# A helical minibinder against a YozE SAM-like domain

Target, a YozE SAM-like domain-containing protein: MGYTIGYKEVIKLKKTPALSFYEWLVLFRGVDRPIGDLAQDALRDPDFPKHKNFEEIRDHLQAKHASQEALKTLDDSYVYYKLDELL

Starting binder, 70 residues: SKELRSEFKKVIYQIAELLLKLGFSEEEIIEFLSEMVKSFKENEDNPEIQKELIKEFKNYRDILIEKANQ

The predicted pose of the binder on its target:
């Protein structure tokens, strides 16, 4: 049940080389899953550190008082992001 | 082959989901799965070895399912 179905279809739509985590994440906007909510939050955040590493992005969400659910979604999403780069 | 890569990717994502459920960190999961990906890619020219690797990875997945159900 997770990200695999939406993930595959979104990846087929991009022709760019390696995506940043932010660029990858926002492709899930509109997906009816926690990653979709996270993507929407990232798009709505004018201060989102789009070009920073994952640790800095995570610190940003913590500083903005993201819920534990949002932080878990972020952590899980990063695993899938890294797997996409590896596969 | 395309079919073997698709099957491999499905198993890898299943293992990742199980490891997340079992409480492993992102770093632990990526380090572990990177070894599986390396082994699979190193045998790109040998479909029989890749099939054996997928079987082995499915065995790991099945063990993780058992642990996650405890």
């Amino acid at each position: 049940m997770g990200y695999t179905i939406g993930y595959k279809e979104v990846i087929k739509l991009k022709k760019t080389p390696a995506l940043s985590f932010y660029e990858w994440l926002v492709l899930f906007r509109g997906v009816d899953r926690p990653i979709g909510d996270l993507a929407q939050d990232a798009l709505r955040d004018p201060d989102f550190p789009k070009h920073k590493n994952f640790e800095e992005i995570r610190d940003h969400l913590q500083a903005k008082h993201a819920s534990q659910e949002a932080l878990k979604t972020l952590d899980d999403s990063y695993v899938y992001y890294k797997l996409d780069e590896l596969l | 082959s395309k079919e073997l890569r698709s099957e491999f990717k499905k198993v890898i994502y299943q293992i990742a989901e199980l490891l997340l459920k079992l409480g492993f960190s992102e770093e632990e999961i990526i380090e572990f799965l990177s070894e599986m990906v390396k082994s699979f890619k190193e045998n790109e020219d040998n479909p029989e070895i890749q099939k054996e690797l997928i079987k082995e990875f499915k065995n790991y997945r099945d063990i993780l399912i058992e642990k996650a159900n405890q």

The site is largely helical. It includes the target's Phe54, Glu55 and Arg58, and a stretch from Lys72 to Leu87 that mixes acidic, basic and hydrophobic side chains. The binder's first helix initially meets target Asp76, Tyr80, Leu83 and Leu87, while its second runs along Val79, Lys82, Leu83 and Leu86.

Nothing here is measured: all structures and effects on binding are computed. Each candidate carries one or two swaps in the binder and is compared with the current lead, at first the starting sequence.

## The second helix and the leucine patch

The first candidate, K41F, is classified as affinity-neutral in the prediction. Binder Lys41 donates a hydrogen bond to the backbone of target Leu86, which phenylalanine replaces with a glancing touch on Leu87. The pose shifts: binder Ile29 gains target Val79, and Ile30 trades Leu83 for Tyr78. These changes may offset one another, and Lys41 stays.

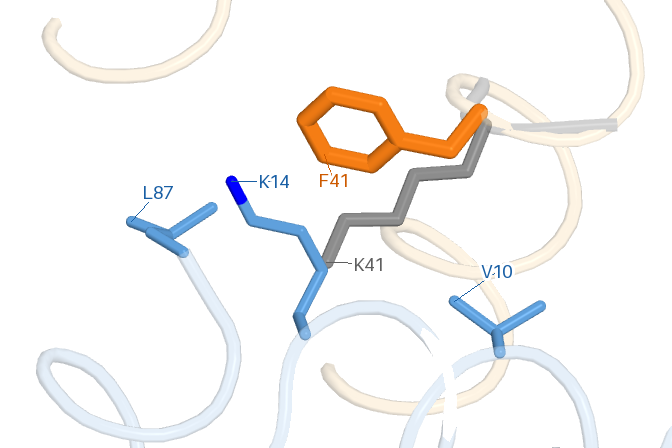
K41F (old side chain gray, new orange) with target Val10, Lys14 and Leu87 (blue), the old binder laid onto the new pose. Only one of the repeated predictions is pictured each time, with dashes for its possible hydrogen bonds; the text goes by what most predictions agree on, which may be fewer bonds.

In the F32I variant, the binder's predicted hold on the target is stronger. Neither side chain at position 32 touches the target steadily, and binder Ile30 loses target Leu83, so the contacts do not explain the gain. This candidate becomes the current lead.

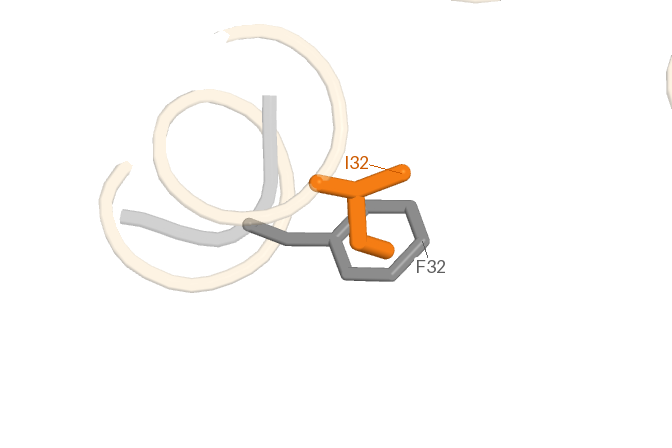
F32I, with no target residue near enough to draw.

Against the current lead, I12K with L20I likely loses heavily on binding. The complex can no longer be modelled reliably. Binder Ile12 had rested against target Leu83 and Leu87, and Leu20 against Asp76, Val79 and Tyr80. A charge among leucines is a plausible cause, though the swaps are not separated.

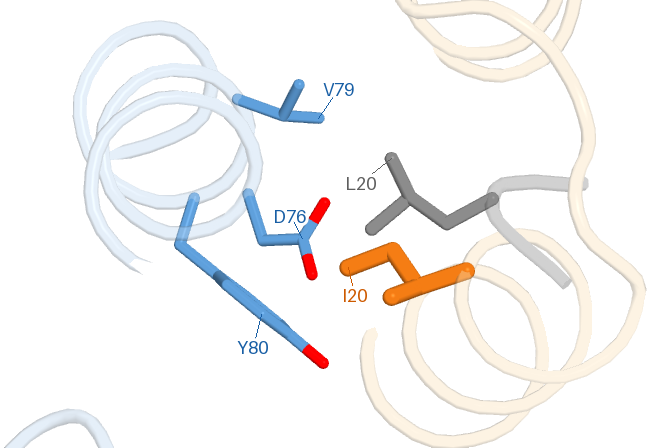
L20I with target Asp76, Val79 and Tyr80.

L33R is classified as strongly affinity-reducing in the prediction. Binder Leu33 lies against target Leu83, and with arginine there the binder's placement becomes uncertain. Burying a charged group against leucine probably costs hydration without supplying a polar partner.

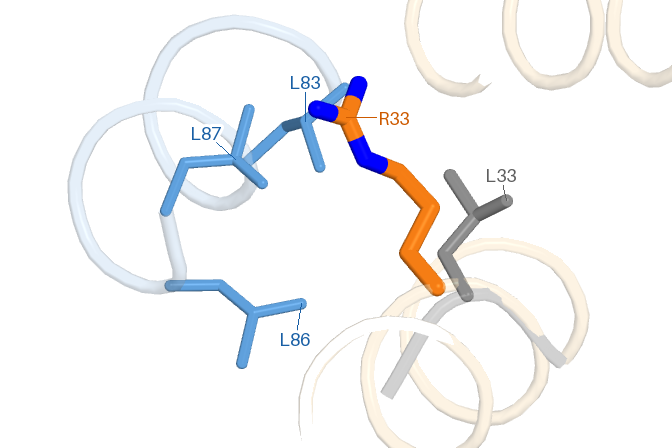
L33R with target Leu83, Leu86 and Leu87, the variant laid onto the earlier pose.

With I30Q and K41F together, the modelled hold is far weaker. Binder Ile30 had contacted target Lys82, and Lys41 the Leu86 backbone, but no dependable arrangement now emerges. Because K41F alone was neutral in the starting binder, suspicion falls on the polar glutamine or on the combination.

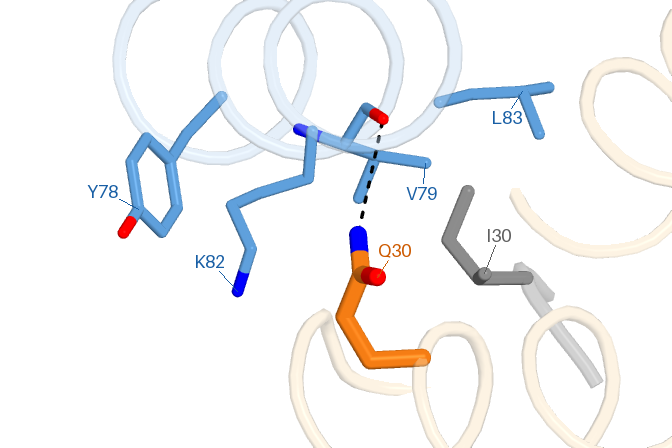
I30Q with target Tyr78, Val79, Lys82 and Leu83.

## Around the target's Asp75 and Val79

L20I with E26K likely wins on binding by a wide margin. Binder Ile20 keeps leucine's contacts with target Asp76, Val79 and Tyr80. At binder position 26, glutamate had touched target Tyr78 and Val79, whereas lysine reaches Phe54 and forms a salt bridge with Asp75, despite the like charge of nearby Arg58. Binder Ile29 gains target Val79 and Ile30 gains Tyr78, while Glu27 comes near the similarly charged Glu55.

The charge reversal plausibly suits this mostly acidic corner, but neither swap is tested alone. Both enter the current lead.

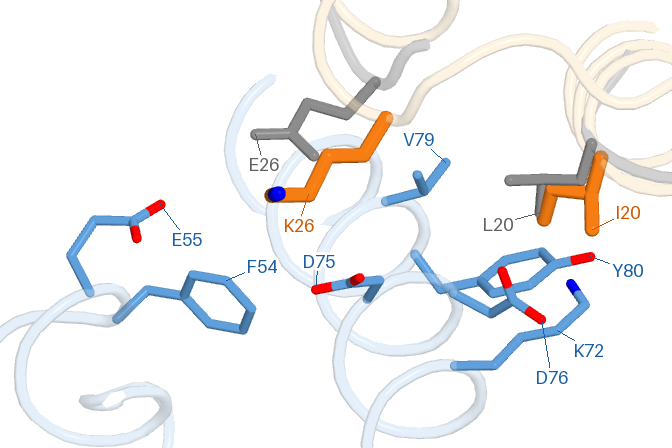
E26K and L20I with target Phe54, Glu55, Asp75, Asp76, Val79 and Tyr80.

A16V is predicted to be affinity-neutral. Binder Ala16 only grazes target Tyr80 and Leu83. The larger valine settles against Tyr80, but binder Ile20 loses target Val79, perhaps cancelling the benefit. Alanine stays.

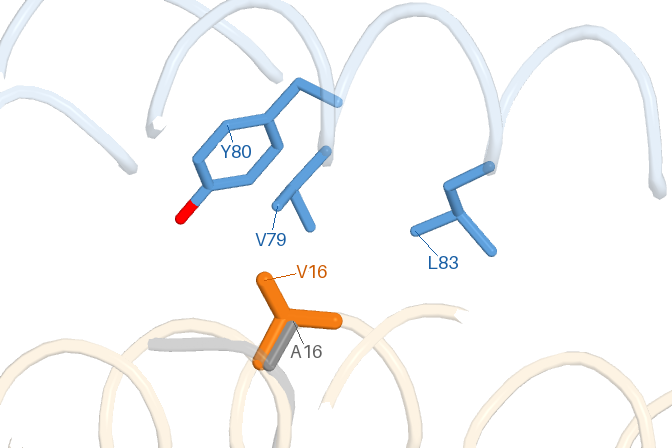
A16V with target Val79, Tyr80 and Leu83, the old binder laid onto the new pose.

In the I30V variant, the computed hold is stronger. Valine keeps isoleucine's contacts with target Tyr78 and Lys82 and gives up Val79. Shedding a methyl group while remaining nonpolar may let the helices fit more comfortably. This candidate becomes the current lead.

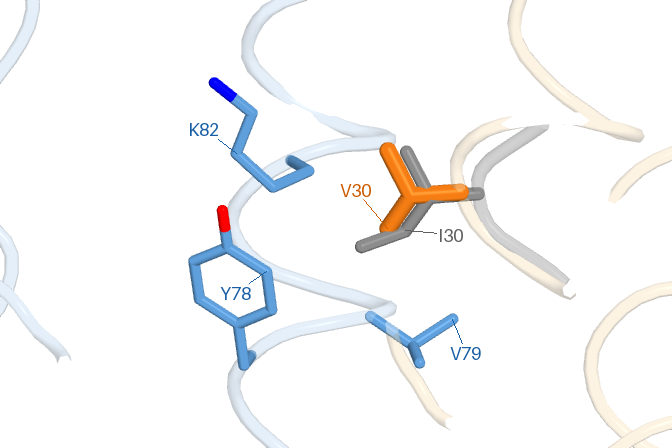
I30V with target Tyr78, Val79 and Lys82.

## The first helix and its neighbor

E3P likely ties with the current lead on binding. Neither residue makes lasting contact with the target, and proline is often tolerated in a helix's first turn. The swap is not kept.

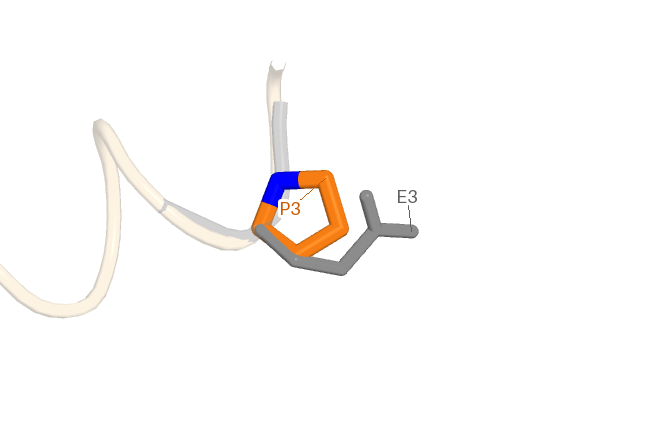
E3P, the old binder laid onto the new pose, with no target residue in range.

I20Y is predicted to be strongly affinity-reducing. Binder Ile20 fits against target Asp76, Val79 and Tyr80, while the tyrosine variant has no reliable placement. A space that accepts leucine or isoleucine may be too tight for the ring.

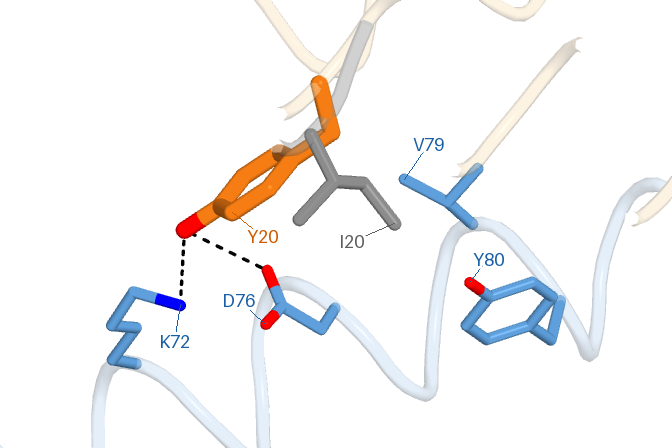
I20Y with target Lys72, Asp76, Val79 and Tyr80.

In the I29M variant, the predicted hold is weaker. Methionine still touches target Val79, as isoleucine does, and binder Val30 now joins it. However, binder Ile20 loses Val79, and Lys26 and Ser34 lose target Tyr78 and Leu86, respectively. The longer, flexible chain may disturb the fit of its neighbors.

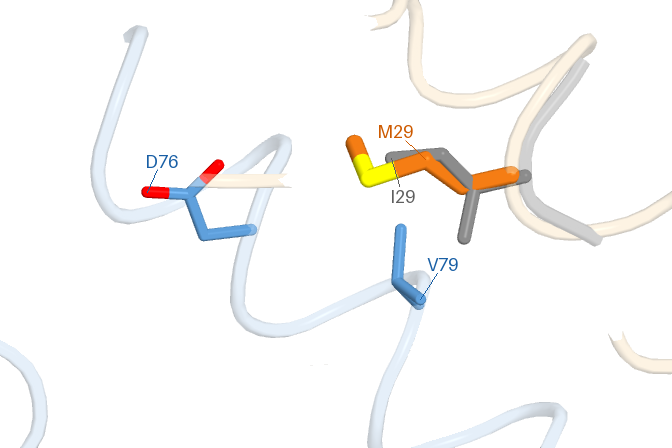
I29M with target Asp76 and Val79.

## Near the target's Leu86 and Tyr80

V37M likely loses to the current lead by a wide margin. Valine and methionine both contact target Leu86 and Leu87, although binder Ser34 loses Leu86. Extra length may push the helix away, but so small a contact change hardly explains so large an effect.

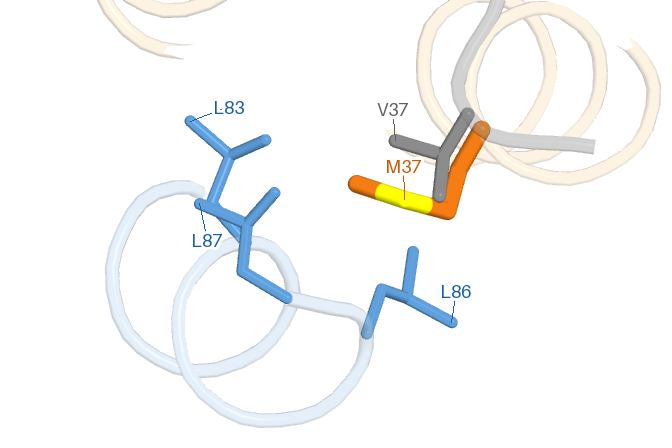
V37M with target Leu83, Leu86 and Leu87.

The prediction classifies S34K as affinity-neutral. Lysine touches target Leu86 just as serine does, perhaps through its hydrocarbon stem, with the charge left in water. Serine stays.

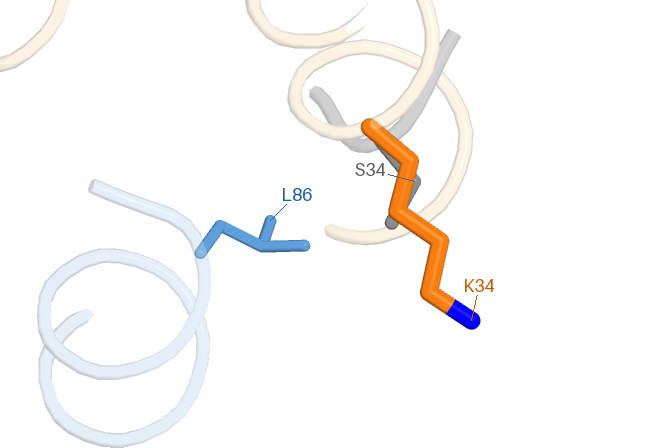
S34K with target Leu86.

With E17D and S34K together, the modelled hold is essentially unchanged. Binder Lys34 again preserves the contact with target Leu86. Binder Glu17 merely brushes target Tyr80, whereas the shorter aspartate forms a hydrogen bond to it, possibly gaining little over a bond to water. Neither swap is kept.

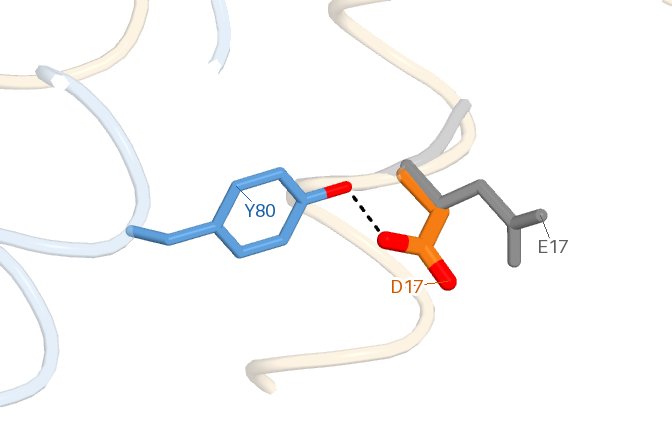
E17D with target Tyr80.

## Along the target's Tyr78 to Leu87 face

V30Y with K41E likely loses badly on binding. Binder Val30 had met target Tyr78 and Lys82, and Lys41 the Leu86 backbone, but this complex cannot be modelled with confidence. Tyrosine may crowd the interface, and glutamate cannot donate lysine's hydrogen bond. Either could contribute.

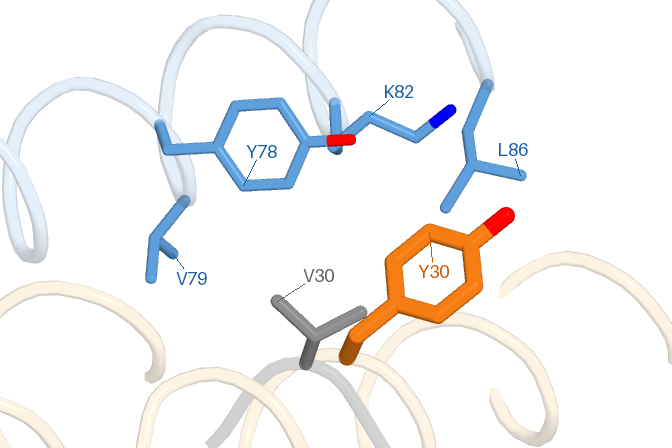
V30Y with target Tyr78, Val79, Lys82 and Leu86.

I29F is computed to be strongly affinity-reducing. Binder Ile29 sits against target Val79, and phenylalanine leaves the binding geometry unresolved. Together with the methionine result, this suggests that shape matters here as well as hydrophobicity.

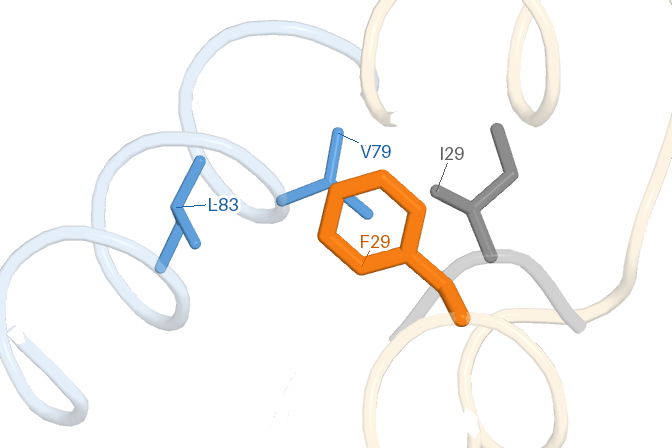
I29F with target Val79 and Leu83.

With K26M and V30D, the predicted hold is far weaker. Binder Met26 still touches target Phe54 and Asp75, but loses Tyr78 and the salt bridges that Lys26 makes to Glu55 and Asp75 in the current lead. Binder Asp30 exchanges valine's packing against target Tyr78 and Lys82 for a salt bridge to Lys82, and binder Ser34 loses target Leu86. The new ion pair and the relief of like charges near target Arg58 and Glu55 apparently fail to compensate, though neither swap can be singled out.

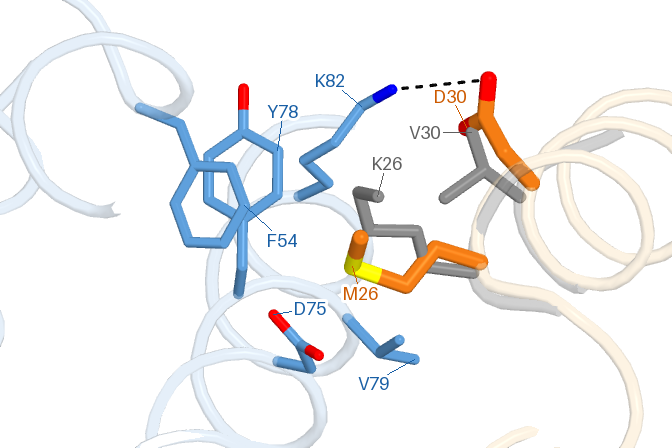
K26M and V30D with target Phe54, Asp75, Tyr78, Val79 and Lys82, the old binder laid onto the new pose.

Y13N with E27K likely falls far behind on binding. Binder Tyr13 covers target Tyr80, Leu83 and Leu87 and forms a hydrogen bond to Asp84, while asparagine only skims Tyr80 and Leu83. Binder Lys27 removes glutamate's like-charge approach to target Glu55 but finds no steady partner, and binder Val30 loses target Tyr78. The missing ring is the likelier cause, although it is not tested alone.

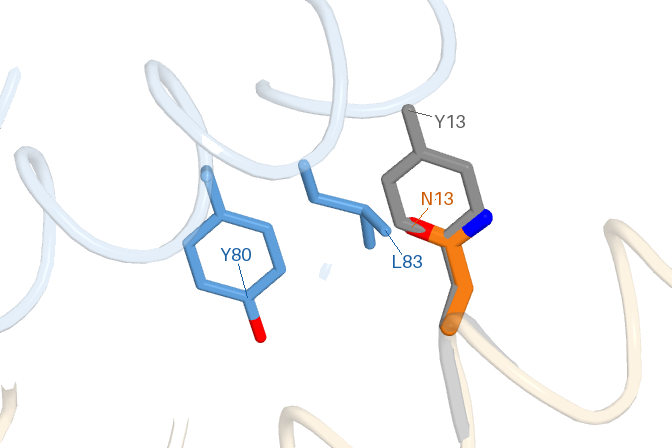
Y13N with target Tyr80 and Leu83, the old binder laid onto the new pose.

E17D with I29E is predicted to be strongly affinity-reducing. Binder Asp17 again forms a hydrogen bond to target Tyr80, and Glu29 takes isoleucine's place against Val79. Binder Lys9, Lys26 and Ser34 lose target Leu87, Tyr78 and Leu86, respectively. Since E17D was tolerated alongside S34K, the charge beside hydrophobic Val79 is the more probable cause.

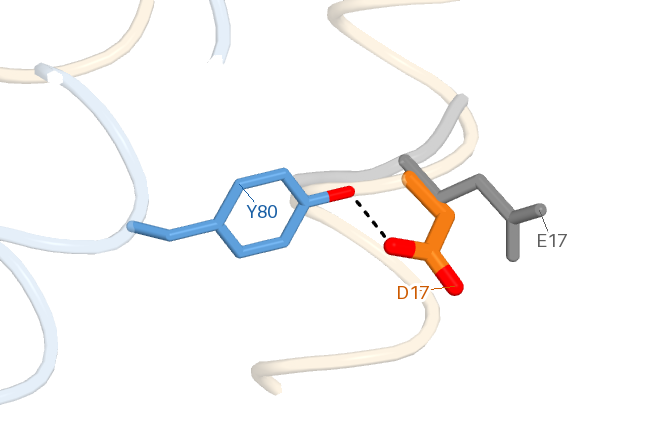
E17D with target Tyr80.

## What the target wants

The best design carries L20I, E26K, I30V and F32I. Its interface is modelled with confidence, and its predicted binding is far better than the starting binder's.

Final binder: SKELRSEFKKVIYQIAELLIKLGFSKEEIVEILSEMVKSFKENEDNPEIQKELIKEFKNYRDILIEKANQ

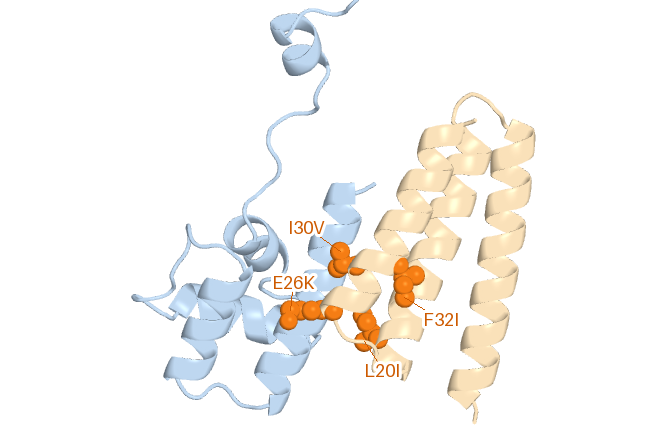
The final complex, with the target pale blue, the binder pale orange and the changed side chains as orange spheres.

The predictions favor a closely fitted aliphatic surface on the binder: Ile20 and Ile29 around target Val79, Val30 against Tyr78 and Lys82, Ile12 and Leu33 on Leu83, and Val37 on Leu86 and Leu87. Binder Phe8 and Lys9 also cover target Leu87, and Tyr13 supplies a broad ring with a hydroxyl for target Asp84. At the edge, the favored design places a positive charge at binder position 26, toward target Glu55 and Asp75.

Binder positions 3, 16, 17 and 34 tolerate the swaps tried, as does Lys41 when changed alone to phenylalanine. Isoleucine is preferred to phenylalanine at 32 for reasons the contacts leave open. The predictions argue against longer or aromatic side chains at 20, 29 and 37, and against charge at 33. On the evidence of paired swaps only, they also discourage charge at 12 and 29, polar or bulky residues at 30, and removal of the ring at 13.